User: What surface does my nanobody cover on its target, a rhodanese domain-containing protein from Thermodesulfovibrio?

Target: MLDPDLGTIMVEEFKKITGKIPPNMIILDVRDSEKTQMGIIKGAKNIPVNELKDRLNELPKDKEIVVHCATGMRAEMAYNILKEAGYNVKFLDAIIQIKKGGKYTITEN

Starting nanobody: QVQLVESGGGLVQAGGSLRLSCAASGFTSPIKHLYWYRQAPGKEREWVAAILPAKGIGEYADSVKGRFTISRDNAKNTVYLQMNSLKPEDTAVYYCYVFDGRDYWGQGTQVTVSA

This is the structural model for those sequences.
């Protein structure tokens, strides 16, 4: 049996890294850009999932990429794109609501 | 064995409606995410909609927002895509998709929207 959690990041770890993003990590927000106007996690990069294949050169291959969206669904899509392209990637499988200033609430799926 | 089976495609005039079904079987764990993709002739496969079946929360591509609704019946392990106000550009083969350690695709159902 495959371990489906190998591709996910735990909510508690996500909270730790978003508090102070380690220099070897990138937080990638794959929501549509309009949604980032209502808030984005401080230091995160936004690339909408439907643009990601065309914008891979904006992402470093030598860092771990942690992908999130609002519900985990677009983040899983992005994880599969990045994993196939050879990136070191995990995704957040959780409901997250982000406010101006980058504060958020989060519930596991 | 794992199976995803789409049904409900057909020929419809612009402005019409269709409801697609994706029946899932053989998964050993509850499906966390289920996706609809479509592929028109000569184009790449594109995402259409997704659902968290446990919570009933759906998300949509911009091109279908307000016209398509994704829903589920967990007792039947079935997800539905209600397609209203159909346009000729919605013509495609529609696939359901699940990732569970590997890719699982259905065989697809044809939707054809005539002017």
């Amino acid at each position: 049996m495959l371990d489906p959690d190998l591709g996910t990041i735990m909510v508690e770890e996500f909270k730790k890294i978003t508090g102070k993003i380690p220099p070897n990590m990138i937080i990638l927000d794959v929501r549509d850009s309009e949604k980032t106007q209502m808030g984005i996690i401080k230091g995160a990069k936004n690339i909408p999932v439907n643009e990601l294949k065309d914008r891979l050169n904006e992402l470093p291959k030598d860092k771990e990429i942690v992908v999130h969206c609002a519900t985990g669904m677009r983040a899983e899509m992005a994880y599969n794109i990045l994993k196939e392209a050879g990136y070191n990637v995990k995704f957040l499988d959780a409901i997250i609501q982000i406010k101006k200033g980058g504060k958020y609430t989060i519930t596991e799926n | 064995q794992v199976q995803l089976v789409e049904s409900g495609g057909g020929l419809v005039q612009a402005g019409g409606s269709l409801r697609l079904s994706c029946a899932a079987s053989g998964f050993t764990s509850p499906i966390k995410h289920l996706y609809w993709y479509r592929q028109a002739p000569g184009k790449e496969r594109e995402w259409v909609a997704a659902i968290l079946p446990a919570k009933g929360i759906g998300e949509y591509a911009d091109s279908v927002k307000g016209r398509f609704t994704i829903s589920r019946d967990n007792a039947k392990n079935t997800v539905y895509l209600q397609m209203n106000s159909l346009k000729p550009e919605d013509t495609a083969v529609y696939y359901c998709y699940v990732f569970d350690g590997r890719d699982y695709w259905g065989q697809g159902t044809q939707v054809t929207v005539s002017a």

Expert: It covers a helix bearing the target's Met73, Arg74, Glu76, Met77 and Asn80, plus nearby loop and strand residues. Numbering is sequential along each chain, not by an antibody scheme. Every structure and binding effect here is computed, not measured.

User: The nanobody's Asp103, in CDR3, has no steady target contact. Can I order histidine in its place without losing predicted binding?

Expert: Yes, predicted binding improves greatly. His103 packs on the target's Asn80, so its ring probably adds contact surface. This becomes the current lead, on which the next change builds.

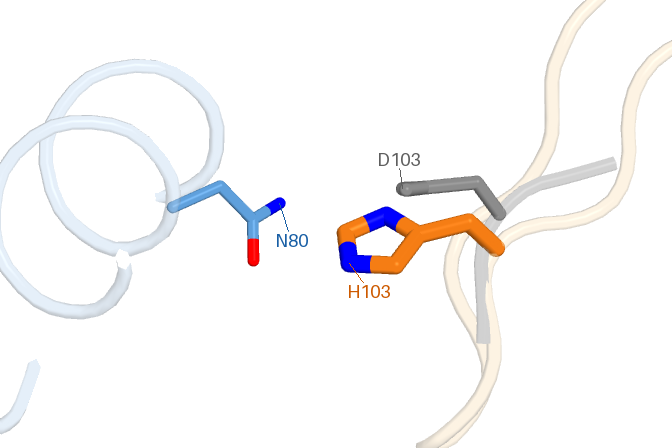
Histidine in place of Asp103 by target Asn80, with the old side chain gray, the new one orange and target residues blue. Only one of the repeated predictions is pictured each time, with dashes for its possible hydrogen bonds; some don't hold up in repeat predictions, and the text doesn't count them.

User: Tyr97 hydrogen-bonds to the target's Asn80. Is a design with serine in its place predicted to bind worse?

Expert: Yes, far worse in the prediction. Ser97 makes no steady contact, probably being too short to replace the ring and its hydroxyl.

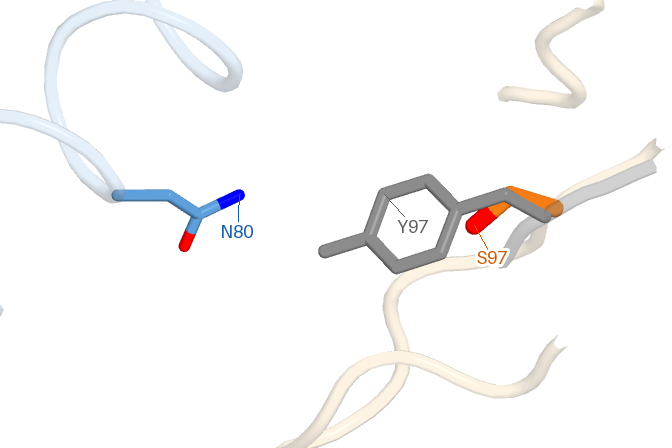
Serine in place of Tyr97, with target Asn80.

User: Would isoleucine in place of His33 and Phe99, phenylalanine in place of Tyr35 and asparagine in place of Glu59 give a better predicted binder? His33 and Tyr35 hydrogen-bond to target Glu76, Phe99 packs against it, and Glu59 forms a salt bridge with target Arg74.

Expert: No, a far worse one is predicted, with no reliable binding pose. Losing several polar contacts together may be responsible.

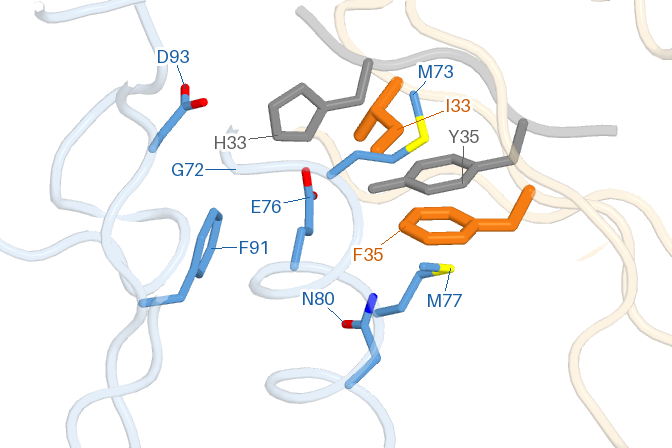
Isoleucine in place of His33 and phenylalanine in place of Tyr35, around target Met73, Glu76 and Asp93.

User: Can I safely order histidine in place of Tyr35, leucine in place of Ala50, valine in place of Ile57 and alanine in place of Gly101? Tyr35 and Ala50 pack on target Met73; the others only graze the target.

Expert: No, predicted binding drops sharply, and the modelled placement is uncertain. Histidine may fall short of tyrosine's partners, or leucine may crowd the methionine.

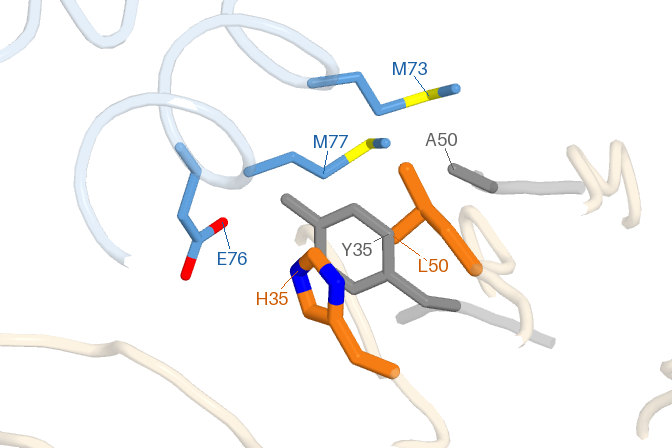
Histidine in place of Tyr35 and leucine in place of Ala50, near target Met73, Glu76 and Met77.

User: Is computed binding worse with methionine in place of His33 and Phe99, tyrosine in place of Leu52 and histidine in place of Ile57? His33 and Leu52 pack on target Met73, Ile57 brushes it, and Phe99 lies against target Glu76, Tyr79 and Asn80.

Expert: Yes, far worse by prediction. No dependable complex emerges, so the contacts cannot single out a cause.

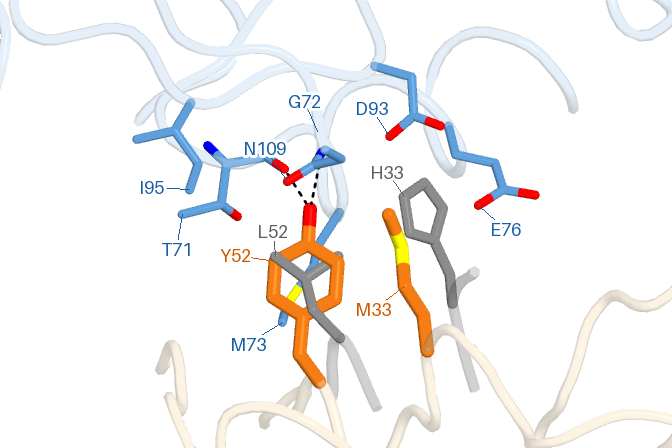
Methionine in place of His33 and tyrosine in place of Leu52, near target Met73, Glu76 and Ile95.

User: Would I gain from arginine in place of Tyr35, isoleucine in place of Leu52, tyrosine in place of Phe99 and serine in place of Gly101? The old residues pack along the target helix, except Gly101, which skims target Leu6.

Expert: No, expect a far weaker binder, without a settled pose. Arginine's charge may sit poorly against the target's Met73 and Met77, though the other changes could contribute.

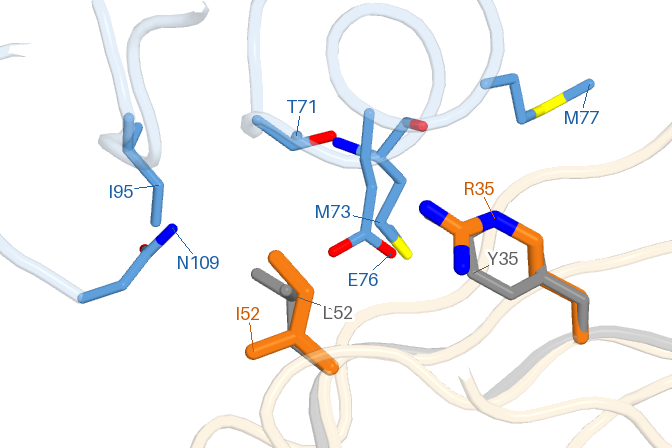
Arginine in place of Tyr35 and isoleucine in place of Leu52, overlaid on the earlier pose near target Met73 and Glu76.

User: Can I expect to keep binding with tryptophan in place of Tyr35, proline in place of Ile57, methionine in place of Glu59 and tyrosine in place of Asp100? Tyr35 hydrogen-bonds to target Glu76 and Glu59 pairs with target Arg74; the others make glancing contact.

Expert: No, predicted binding falls steeply and the pose is unresolved. Tryptophan may be too bulky here, and methionine cannot form a salt bridge.

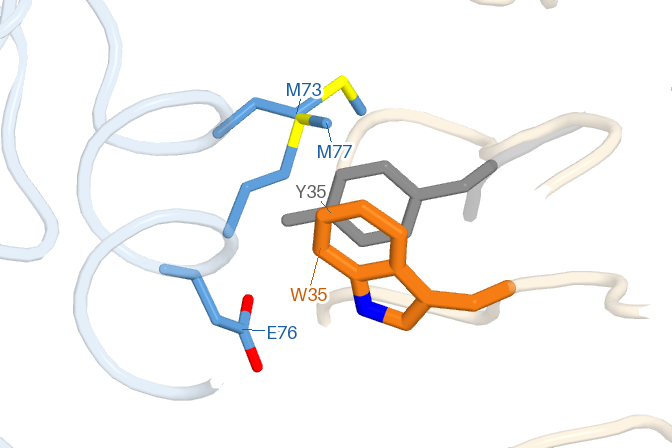
Tryptophan in place of Tyr35, with target Met73, Glu76 and Met77.

User: With glutamate in place of His33, valine in place of Ile51, aspartate in place of Glu59 and tyrosine in place of Phe99, is the design predicted to bind worse? His33 hydrogen-bonds to target Glu76 and Asp93, Ile51 grazes target Met73, and Glu59 and Phe99 contact the helix.

Expert: Yes, far worse, with no trustworthy pose predicted. Glutamate at 33 would face acidic target residues, so repulsion is one possible cause.

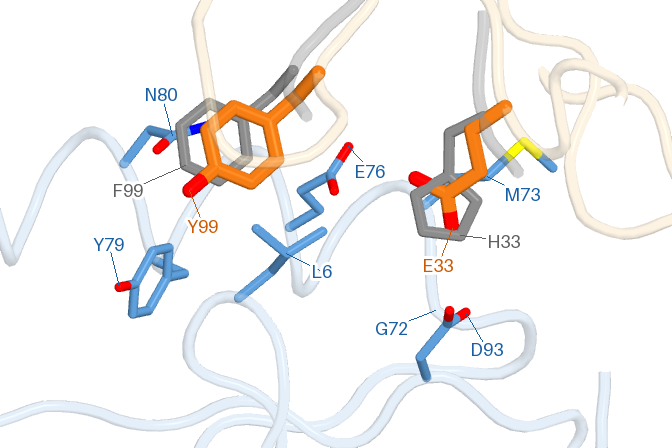
Glutamate in place of His33 and tyrosine in place of Phe99, overlaid on the earlier pose near target Glu76 and Asp93.

User: Would valine in place of Ile51 alone give a better predicted binder, given how lightly Ile51 touches target Met73?

Expert: No, a far worse one is predicted. Valine keeps that light touch, but the nanobody's Phe99 stops packing on target Asn80. The local contacts don't explain so large a loss; the smaller residue may support CDR2 less well.

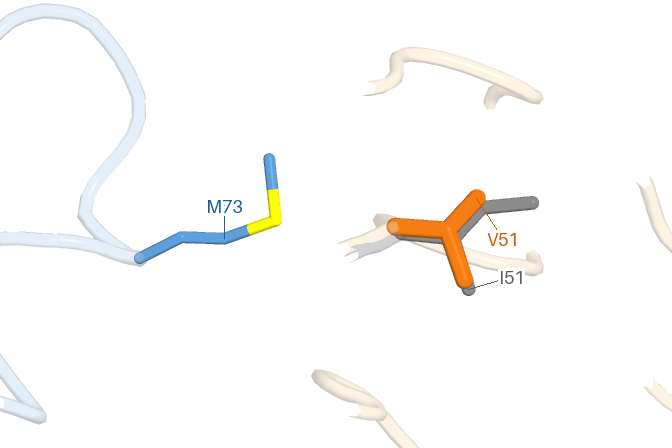
Valine in place of Ile51, with target Met73.

User: Ser29, in CDR1, has no steady target contact. Can I order arginine in its place without losing predicted binding?

Expert: Yes, binding is expected to improve. Arg29 packs on target Leu6, and the nanobody's Lys32 gains a salt bridge with target Asp93. A long, positive side chain plausibly suits this acidic edge. This is now the current lead.

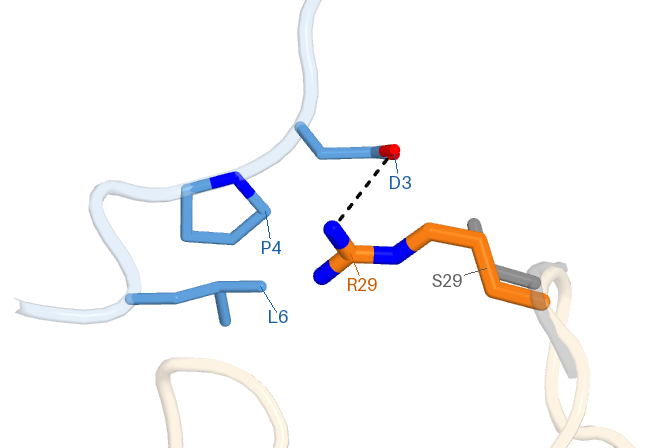
Arginine in place of Ser29, near target Asp3, Pro4 and Leu6.

User: His33 packs on target Gly72, Met73 and Glu76 and hydrogen-bonds to Glu76 and Asp93. Is a design with tyrosine in its place expected to bind worse?

Expert: No, about equally in the prediction. Tyr33 hydrogen-bonds to the target's Thr71 backbone, Asp93 and Asn109, but the Glu76 bond goes, as does Arg29's packing on target Leu6. Gains and losses seem to cancel, and the lead stays.

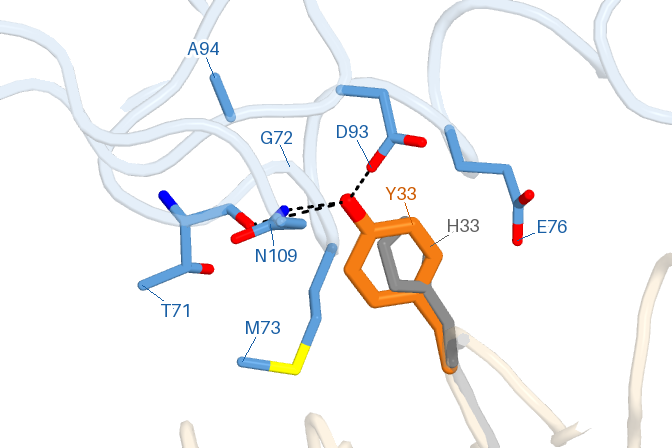
Tyrosine in place of His33, among target Thr71, Glu76, Asp93 and Asn109.

User: Would phenylalanine in place of Arg29, proline in place of Ile51, arginine in place of Glu59 and valine in place of Gly101 help? Arg29 and Gly101 touch target Leu6, Ile51 brushes target Met73, and Glu59 pairs with target Arg74.

Expert: No, expect far weaker binding, with no convincing pose. Arginine at 59 would face another positive charge, and proline could distort CDR2, but neither is tested alone.

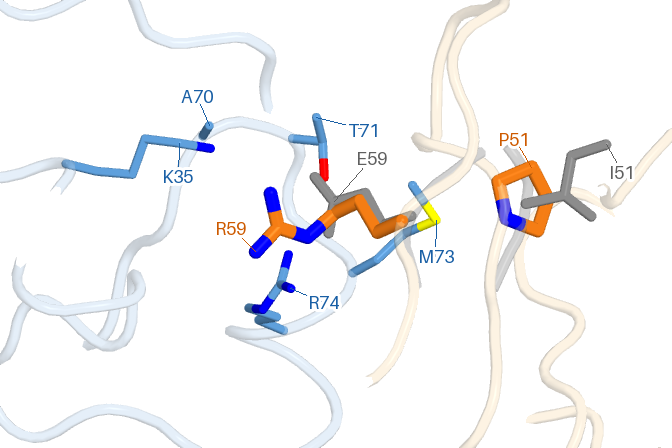
Arginine in place of Glu59 and proline in place of Ile51, overlaid on the earlier pose near target Met73 and Arg74.

User: Can I safely order tyrosine in place of His33, serine in place of Ala54, aspartate in place of Glu59 and tryptophan in place of Phe99? Ala54 has no steady contact, His33 and Phe99 flank target Glu76, and Glu59 engages target Thr71 and Arg74.

Expert: Yes, predicted binding improves, and all four changes enter the current lead. Trp99 packs on the helix and hydrogen-bonds to the target's Leu6 backbone, which phenylalanine's ring cannot do. Asp59 keeps the salt bridge but lets go of Thr71, Tyr33 reaches target Thr71 and Asn109, and Ser54 makes no steady contact. Tyrosine alone is neutral, but no single change can take the credit.

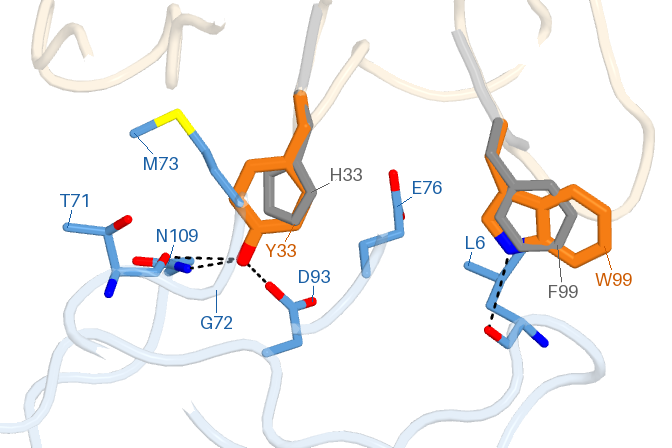
Tyrosine in place of His33 and tryptophan in place of Phe99, near target Leu6, Glu76 and Asn109.

User: Tyr97 now only grazes target Asn80. Is a design with leucine in its place predicted to bind worse?

Expert: Yes, predicted binding is worse. Leu97 has no steady contact. The nanobody's His103 gains hydrogen bonds to target Glu76 and Asn80, but Trp99 trades target Tyr79 and Asn80 for Phe91. Tyrosine may help position its neighbors.

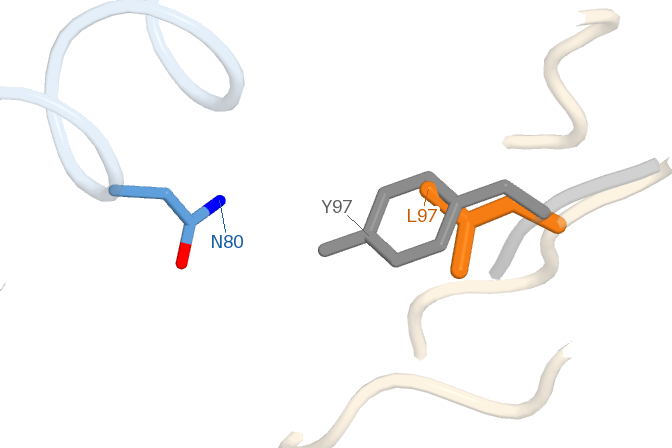
Leucine in place of Tyr97, with target Asn80.

User: Tyr35 packs on target Met73, Glu76 and Met77 and hydrogen-bonds to Glu76 and the Met73 backbone. Would asparagine in its place give a better predicted binder?

Expert: No, a far worse one is predicted, with no credible pose. This change isolates the position, suggesting that tyrosine's ring and far-reaching hydroxyl anchor the interface.

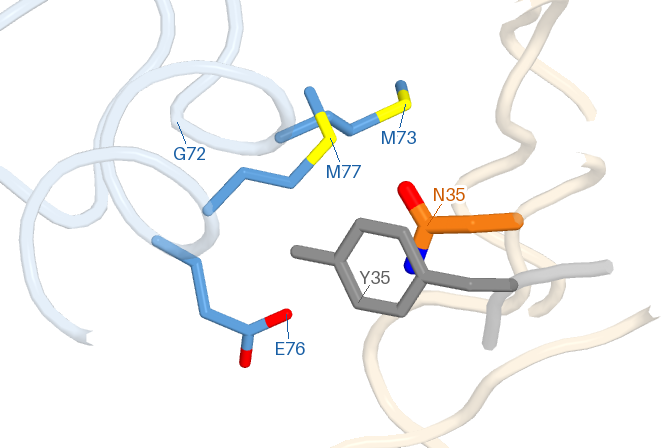
Asparagine in place of Tyr35, near target Met73, Glu76 and Met77.

User: Can I order isoleucine in place of Tyr33 without losing predicted binding? Tyr33 packs on target Met73, Glu76 and Asp93 and hydrogen-bonds to Thr71 and Asn109.

Expert: Yes, binding is expected to hold steady, though the lead keeps tyrosine. Ile33 loses those hydrogen bonds but still packs on Met73 and Glu76, as histidine and tyrosine do, so packing probably matters more here.

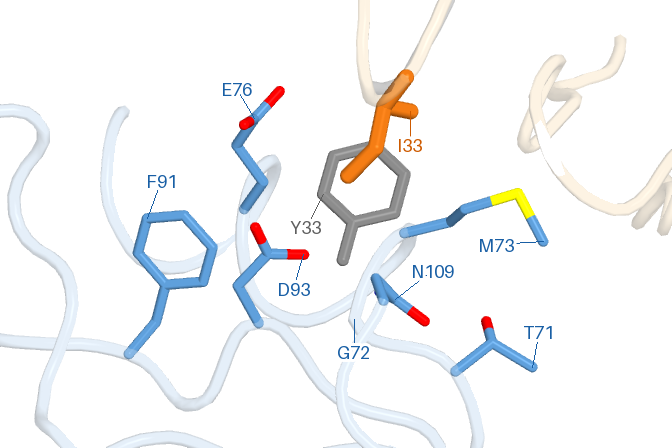
Isoleucine in place of Tyr33, near target Met73, Glu76 and Asp93.

User: Ile51 skims target Met73. Is a design with leucine in its place expected to bind worse?

Expert: No, about equally by prediction, and the lead is unchanged. The contact stays faint. Unlike valine, leucine preserves isoleucine's volume, which may be what counts.

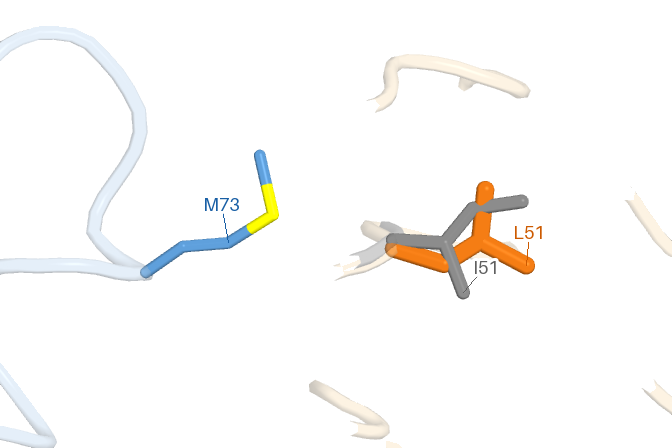
Leucine in place of Ile51, with target Met73.

User: Would I gain from leucine in place of Arg29, tryptophan in place of Tyr35, glutamate in place of Ile57 and isoleucine in place of Asp59? Arg29 and Ile57 touch the target lightly, Tyr35 grips its helix, and Asp59 pairs with its Arg74.

Expert: No, expect far weaker binding and an uncertain pose. Losing both the tyrosine and the acid is a plausible cause.

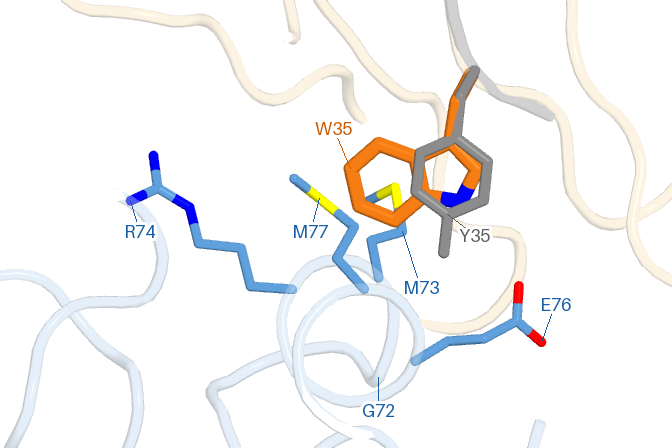
Tryptophan in place of Tyr35, overlaid on the earlier pose near target Met73, Glu76 and Met77.

User: Can I expect to keep binding with histidine in place of Tyr33, valine in place of Tyr35, serine in place of Asp59 and proline in place of Gly101? The first three pack on target Met73; Gly101 brushes target Asp5 and Leu6.

Expert: No, computed binding drops sharply, with no reliable pose. Histidine serves at 33 in earlier leads, so suspicion falls on the other changes.

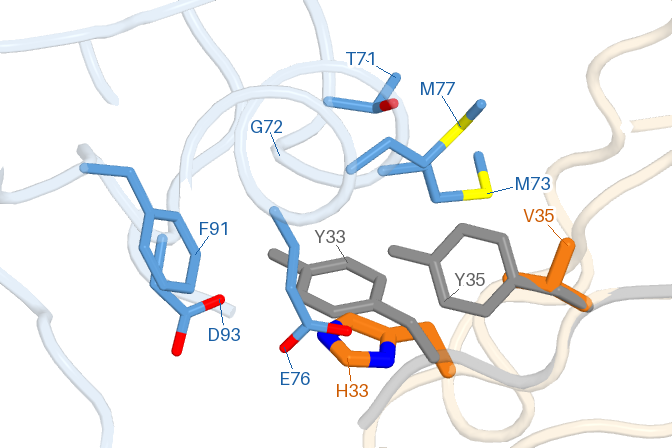
Histidine in place of Tyr33 and valine in place of Tyr35, overlaid on the earlier pose near target Met73 and Glu76.

User: Which design is best overall?

Expert: The lead carrying Arg29, Tyr33, Ser54, Asp59, Trp99 and His103. It is predicted to bind far better than the start, with a confidently modelled interface.

Its sequence: QVQLVESGGGLVQAGGSLRLSCAASGFTRPIKYLYWYRQAPGKEREWVAAILPSKGIGDYADSVKGRFTISRDNAKNTVYLQMNSLKPEDTAVYYCYVWDGRHYWGQGTQVTVSA

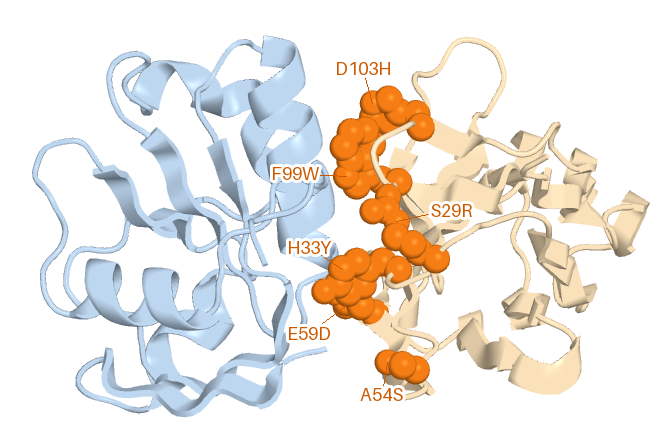
The final complex, target pale blue and nanobody pale orange, with side chains that differ from the start as orange spheres.

User: What does this target want from a binder?

Expert: The predictions favor enclosing the target's Met73 and Glu76 with the nanobody's Tyr35 and a side chain that packs well at 33, whether histidine, tyrosine or isoleucine. Trp47, Ala50 and Leu52 complete the cover over the target's methionines. Every lead has an acid at 59 facing target Arg74. Toward target Asn80, the predictions favor rings: Tyr97, His103 and a large aromatic at 99. Arginine at 29 suits the acidic edge around target Leu6.

They argue against replacing Tyr35, shrinking Tyr97 or Ile51 and, less certainly because these changes only appear in groups, putting an acid at 33 or removing the one at 59.